Side-chain substitutions in a nanobody against an archease domain

The target is an archease domain-containing protein from an unclassified member of the Verrucomicrobiota, and the sequence used may be just one domain of it. Its site combines helical surface with neighboring loops.

Target sequence: MKAFEFFEHTADIGVHAYGRTLEELFINAARALYEVQGRFDLADRRILKAEMAANSLDELLVRWLSELVYRLSADGVCFKHFRLQFTGDQKLVAQMEGGAVDFGHSEVSEEVKAITYHQLSVKQTADGWMATVIFDV

The binder is a nanobody of 115 residues, numbered sequentially along the chain rather than by an antibody scheme.

Starting nanobody: QVQLQESGGGLVQPGGSLRLSCAASGSSSSFFVMGWYRQPPGKQREWVATILSRGFAAYADSVKGRFAISRDNAKNTVYLQMNDLKPEDTAVYYCNAQRRGVRSWGQGTQVTVSS

Predicted starting complex, target first:
């Protein structure tokens, strides 16, 4: 099972992400997001916790990826390792390990301006889970 | 093609100040990442400072507290305020901007800190 794959959607970037569990799915979606944004070396080591809730898995995925977009654009921080715990389909608690981006040794590819609701889907499959999400670049 | 034009370099005494500017042309969109690098005499180019489109800034340790980077997104211009200049700050300073995986570099502006 591949972790994710990209497709073009007009001027934006589409992602199909996969996982055997919701944790794996959300982590693989985060890895796809960072693949789009660039290759980031870290200048330090940080561990952050986040809690989020939404009315559906679809909305929860958007909140998850949007948190990562915000941390890069506002704080210059990205994450490499994740642990996620879900309460049903509506809440997650994340532990995220990463750090401040070393901009002198990193390569930036795209600005992801937003995680969109266009074609947004999270669904259970025979092998686990699949998500579709489009990044506004 | 994106073109970057630096200005503001010159000769200054130790402890002095200079303000560098770099204007980008050939793109109507702002850049996600703009920044400054420098190449001291006989040395490799080194990173100095970076500023993101929302204003987050990061600095090399050697200049932290003395240099300040800023940007004007409407003018596609990045600035470097350099205070308390030291002889080791002598270098050619290069502007850098990055968009869609493509790095653009200016021609460089000489900064010389000497008594």
């Amino acid at each position: 099972m591949k972790a994710f794959e990209f497709f073009e959607h007009t001027a934006d970037i589409g992602v199909h992400a996969y996982g055997r569990t919701l944790e794996e799915l959300f982590i693989n979606a985060a890895r796809a997001l960072y693949e789009v944004q660039g290759r980031f070396d870290l200048a330090d080591r940080r561990i952050l916790k986040a809690e989020m809730a939404a009315n559906s898995l679809d909305e929860l995925l958007v909140r998850w990826l949007s948190e990562l977009v915000y941390r890069l654009s506002a704080d210059g921080v990205c994450f490499k390792h994740f642990r996620l715990q879900f309460t049903g389909d509506q809440k997650l608690v994340a532990q995220m390990e990463g750090g401040a981006v070393d901009f002198g040794h990193s390569e930036v590819s795209e600005e992801v301006k937003a995680i969109t609701y266009h074609q947004l889907s999270v669904k259970q499959t025979a092998d686990g889970w699949m998500a579709t999400v489009i990044f506004d670049v | 093609q994106v073109q970057l034009q630096e200005s503001g370099g010159g000769l200054v005494q130790p402890g002095g100040s200079l303000r560098l500017s770099c204007a980008a042309s050939g793109s109507s969109s702002s850049f996600f990442v703009m920044g400054w690098y420098r190449q001291p005499p006989g040395k490799q180019r080194e990173w100095v400072a970076t500023i993101l489109s929302r204003g987050f800034a990061a600095y090399a340790d050697s200049v932290k507290g003395r240099f300040a980077i800023s940007r004007d997104n409407a003018k596609n211009t990045v600035y470097l305020q350099m205070n308390d200049l030291k002889p080791e700050d002598t270098a050619v300073y290069y502007c850098n901007a990055q968009r869609r995986g493509v790095r653009s570099w200016g021609q460089g502006t000489q900064v010389t800190v000497s008594s």

The site includes target L72 to D75 in a helix, G76 just beyond, and a loop running through F103 to E111. All structures and binding effects here are computed predictions, not measurements. Each variant is made from, and compared with, the incumbent, the best design so far. Substitutions always refer to the nanobody.

We begin with T50E in CDR2, where the threonine rests against target F103. The variant comes out far behind in the prediction. The model cannot place it on the target with confidence, so there are no contacts to read, but a longer, charged side chain plausibly fits poorly beside a nonpolar ring.

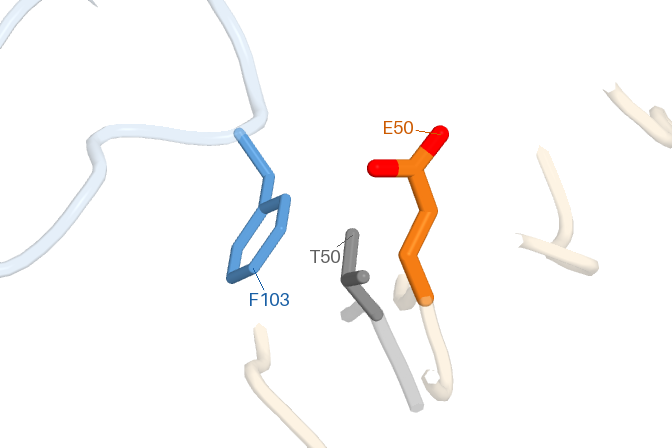
T50E beside target F103, with the old side chain gray, the new one orange and the target's residues blue. Here and below, any dashes link polar atoms that lie close in one sampled model; the text counts only contacts that most of the models share.

T50L replaces the same threonine, against target F103, with a hydrophobic residue. This is predicted to destabilize the complex greatly. Leucine still meets F103, but binder R103 loses its hydrogen bond to the backbone of target S106. Hydrophobicity is evidently not enough, and the position may prefer threonine's compact shape.

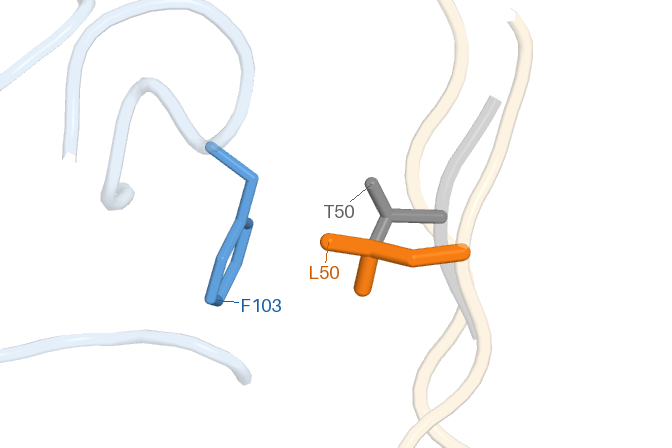
T50L with target F103.

R103T, in CDR3, removes the arginine that hydrogen bonds to the backbone of target S106. Expected affinity is essentially unchanged. The threonine makes no lasting contact with the target, which suggests that the bond is dispensable. The starting design remains the incumbent.

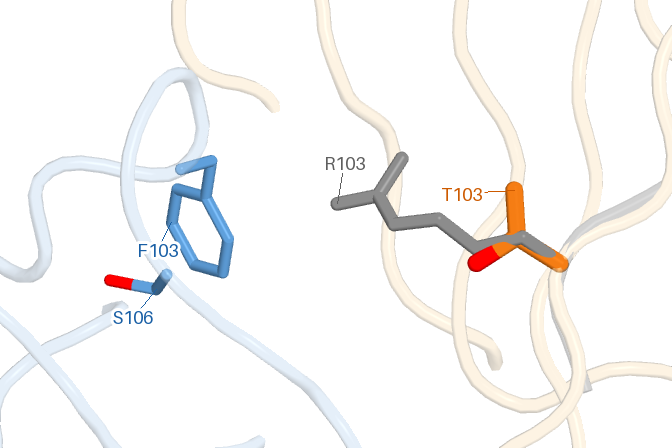
Binder R103T with target F103 and S106.

S53T adds a methyl group to a CDR2 serine that hydrogen bonds to target E111. The variant comes out level in the prediction and is not kept. Threonine only grazes E111, so the bond probably contributes little.

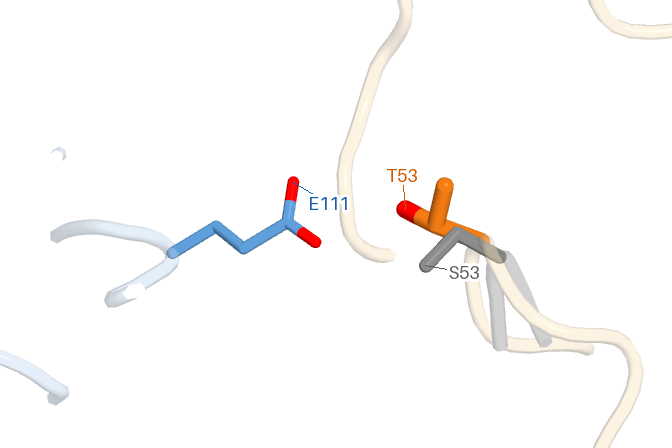
S53T with target E111.

In CDR1, V33N alters a valine that lies against target V108. By the model, this variant is less likely to bind. Asparagine hardly reaches V108, and the hydrogen bonds from binder R100 to target S109 and from binder R103 to target S106 disappear. A polar amide is probably a poor partner for valine, and the weaker packing may loosen the neighboring loop contacts.

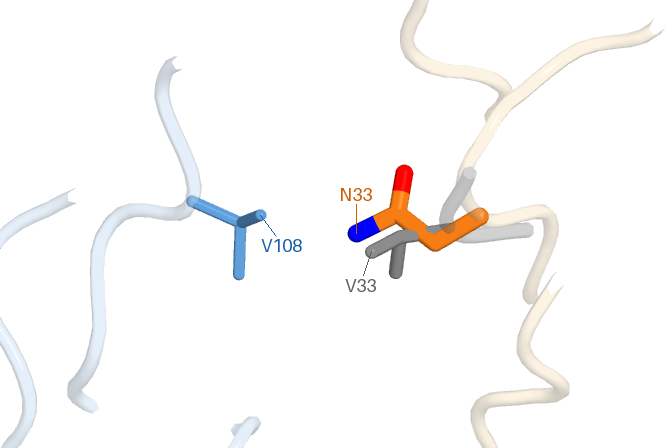
V33N with target V108.

R100S shortens a CDR3 arginine that packs against target E110, forms a salt bridge with it, and shares a backbone-to-backbone hydrogen bond with target S109. Predicted stability stays about the same, and the incumbent stands. Serine keeps the backbone bond and hydrogen bonds to E110, while binder R103 gains a salt bridge with target E107. These interactions may make up for the lost charge pair.

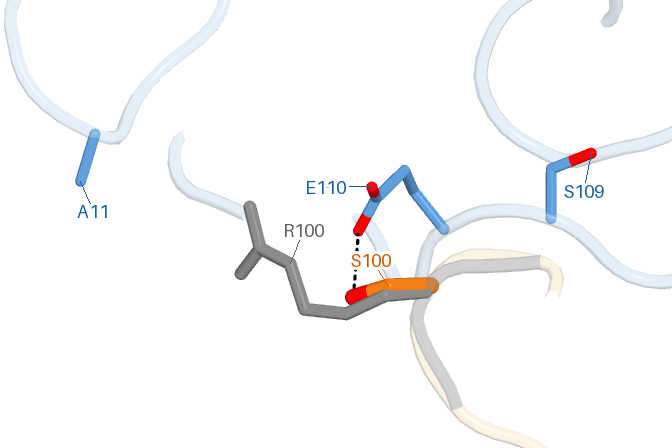
R100S with target A11, S109 and E110.

Q98W puts a large ring in place of a CDR3 glutamine that only brushes target V108. The model finds the variant about as likely to bind as the incumbent. Tryptophan settles against target E107 and V108, but binder R100 stops packing on target E110 and binder R103 loses its bond to target S106. Gains and losses may cancel.

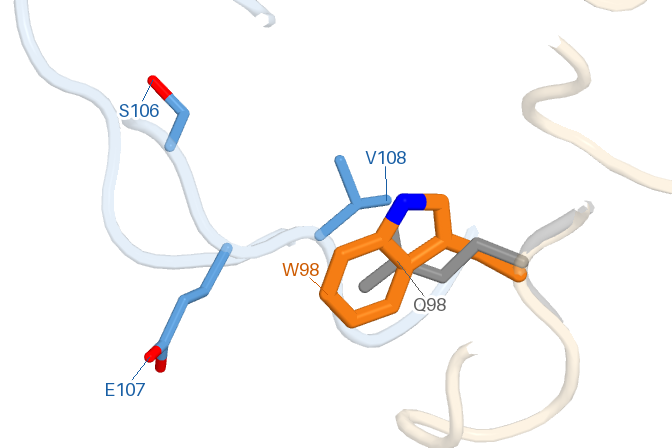
Q98W with target S106, E107 and V108.

Q98A instead trims that glutamine, with its light touch on target V108, to alanine. Expected affinity again hardly moves. Alanine has no persistent target contact, binder F32 picks up target E110, and the bond from binder R103 is lost. Position 98 seems indifferent to size, and neither substitution is retained.

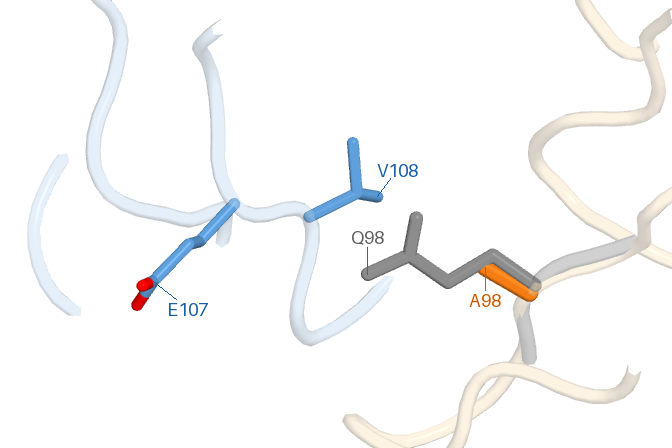
Q98A with target E107 and V108.

F32W enlarges a CDR1 ring that sits against target L72, V108 and E111. This substitution is expected to enhance affinity, and the variant becomes the incumbent. Tryptophan keeps those partners and also reaches target Q37, S109 and E110, while binder R103 gains a salt bridge with target E107. The broader ring likely fills the space between helix and loop more completely.

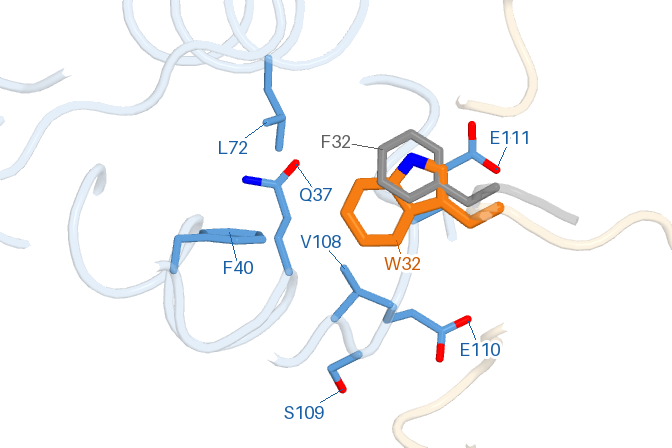
F32W with target Q37, F40, L72 and V108 through E111.

With W32 in place, T50W revisits the threonine that contacts target F103. The variant falls behind in the prediction. Tryptophan packs against F103, but binder W47 and A58 no longer do, and the salt bridge from binder R103 to target E107 goes. The ring appears to crowd out its neighbors. Every larger residue tried here fares worse in the model, although size alone does not explain why leucine costs more than tryptophan.

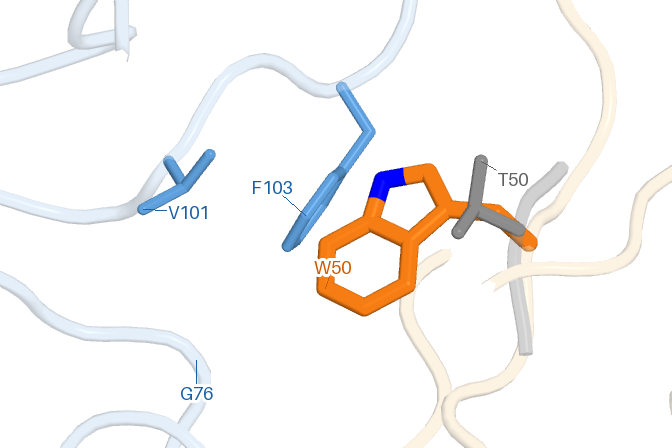
T50W with target G76, V101 and F103.

R54S changes a CDR2 arginine that, in the current incumbent, hydrogen bonds to the backbone of target K113. It is predicted to stabilize the complex, so the new incumbent carries both F32W and R54S. Serine nestles against target S73 and hydrogen bonds to its backbone, while binder R103 loses the salt bridge with target E107. A short hydroxyl side chain may suit the helix surface better, with less flexibility to give up than arginine and no positive charge near the target's lysine.

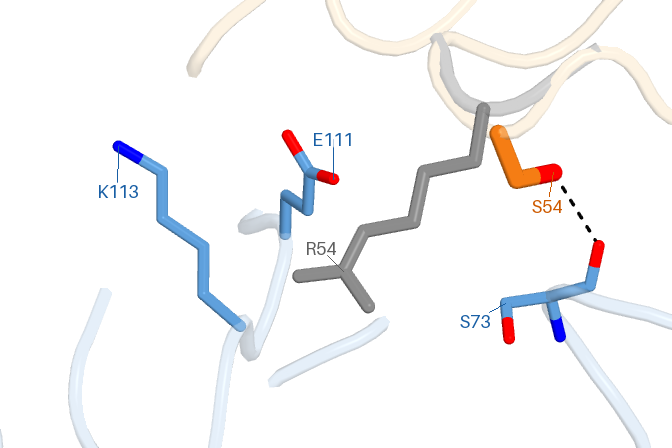
R54S with target S73, E111 and K113.

S53T is now tested in this background, where the serine still hydrogen bonds to target E111. The prediction shows no real difference, and serine stays. As before, threonine only skims E111, supporting the inference that this bond matters little.

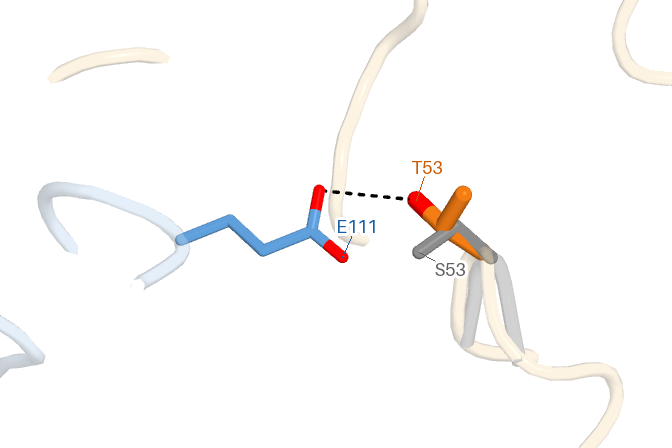
S53T in the F32W and R54S background, with target E111.

W32L puts an aliphatic side chain in place of the ring that spans target Q37, L72 and V108 through E111. Affinity is expected to drop. Leucine keeps only a faint contact with E111. Binder F31 now meets target K113, binder V33 packs against target E111, and the backbone of binder S53 hydrogen bonds to E111, but these apparently cannot replace the ring's broad packing.

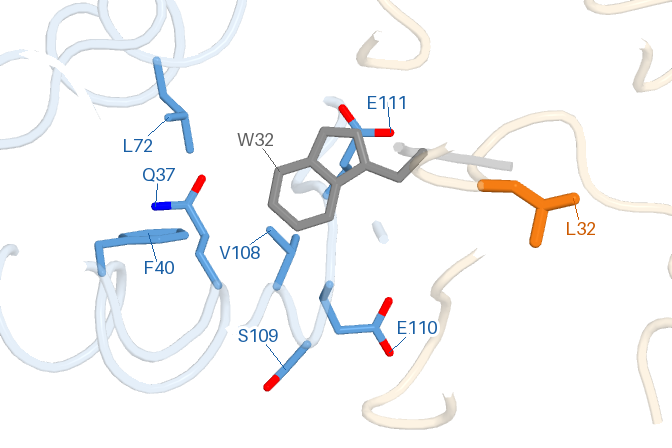
W32L with target Q37, F40, L72 and V108 through E111.

R99Y exchanges a CDR3 arginine that scarcely contacts target S109. The variant draws level in the prediction and is set aside. Tyrosine is just as peripheral, so the chemistry here probably has little bearing on the interface.

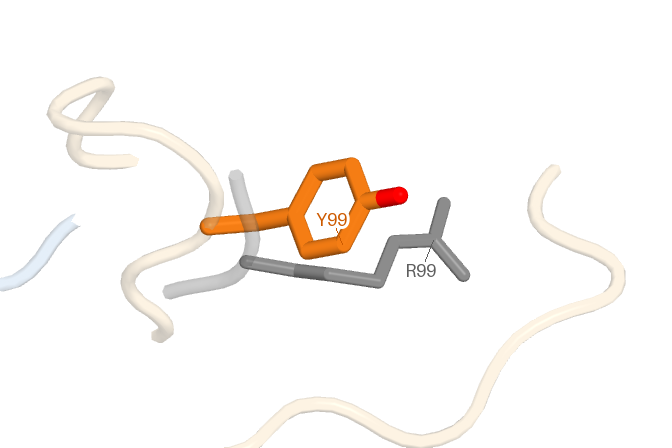
R99Y, with no target residue near enough to be drawn.

F56L alters a CDR2 ring lying across target A74, D75 and G76. The model rates this variant less likely to bind. Leucine touches the same residues, so the contacts do not explain the loss. A flat ring may simply cover this stretch of backbone and short side chains better.

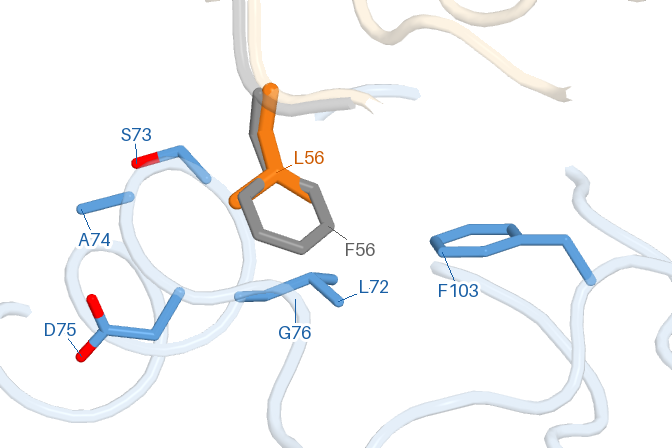
F56L with target L72 through G76 and F103.

W32I places a branched aliphatic residue where tryptophan contacts target Q37, L72 and V108 through E111. This is predicted to destabilize the complex. Isoleucine holds no steady contact with the target, and binder F31, V33 and S53 gain the same contacts as with leucine. Taken together, the substitutions at position 32 suggest that a large aromatic surface is what counts.

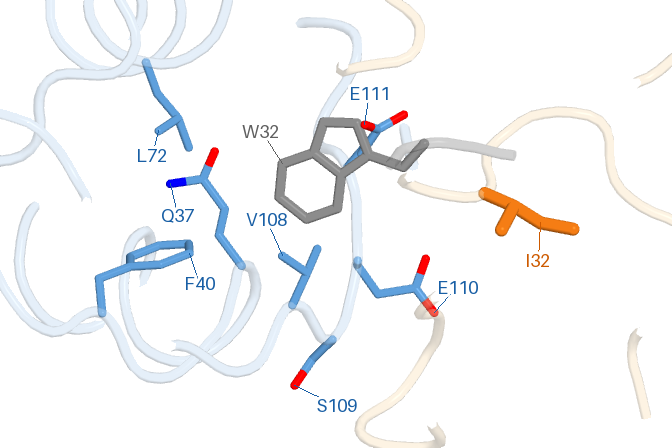
W32I with target Q37, F40, L72 and V108 through E111.

The best design overall carries F32W and R54S. It comes out far ahead of the start in the prediction, with a confidently modeled interface.

Final nanobody: QVQLQESGGGLVQPGGSLRLSCAASGSSSSFWVMGWYRQPPGKQREWVATILSSGFAAYADSVKGRFAISRDNAKNTVYLQMNDLKPEDTAVYYCNAQRRGVRSWGQGTQVTVSS

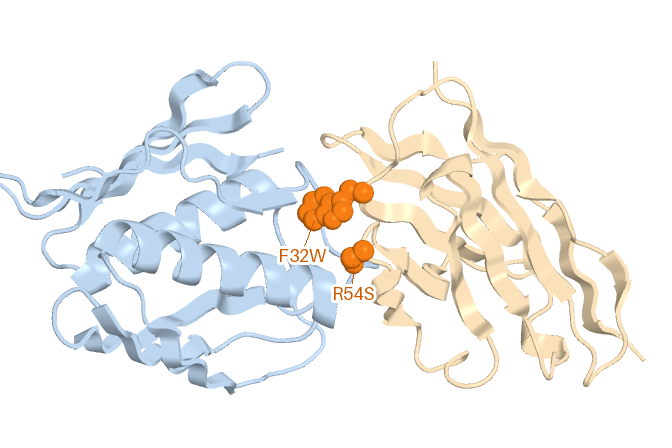
The whole final complex, with the target pale blue, the binder pale orange and the side chains that differ from the start as orange spheres.

For this target, the predictions favor tryptophan at binder position 32, bridging target L72 and the loop from V108 to E111, with nonpolar V33 against target V108. They favor compact T50 against target F103, alongside binder W47, L52 and A58. At the helix they favor a small serine at binder 54, bonded to the backbone of target S73, and aromatic F56 over target A74 to G76. Binder R100 and G101 pair their backbones with target S109, while the side chains at binder 53, 98, 99, 100 and 103 tolerate the substitutions tried. The changes to avoid, by the model, are leucine or isoleucine at 32, a polar amide at 33, leucine at 56 and, above all, a larger or charged side chain at 50.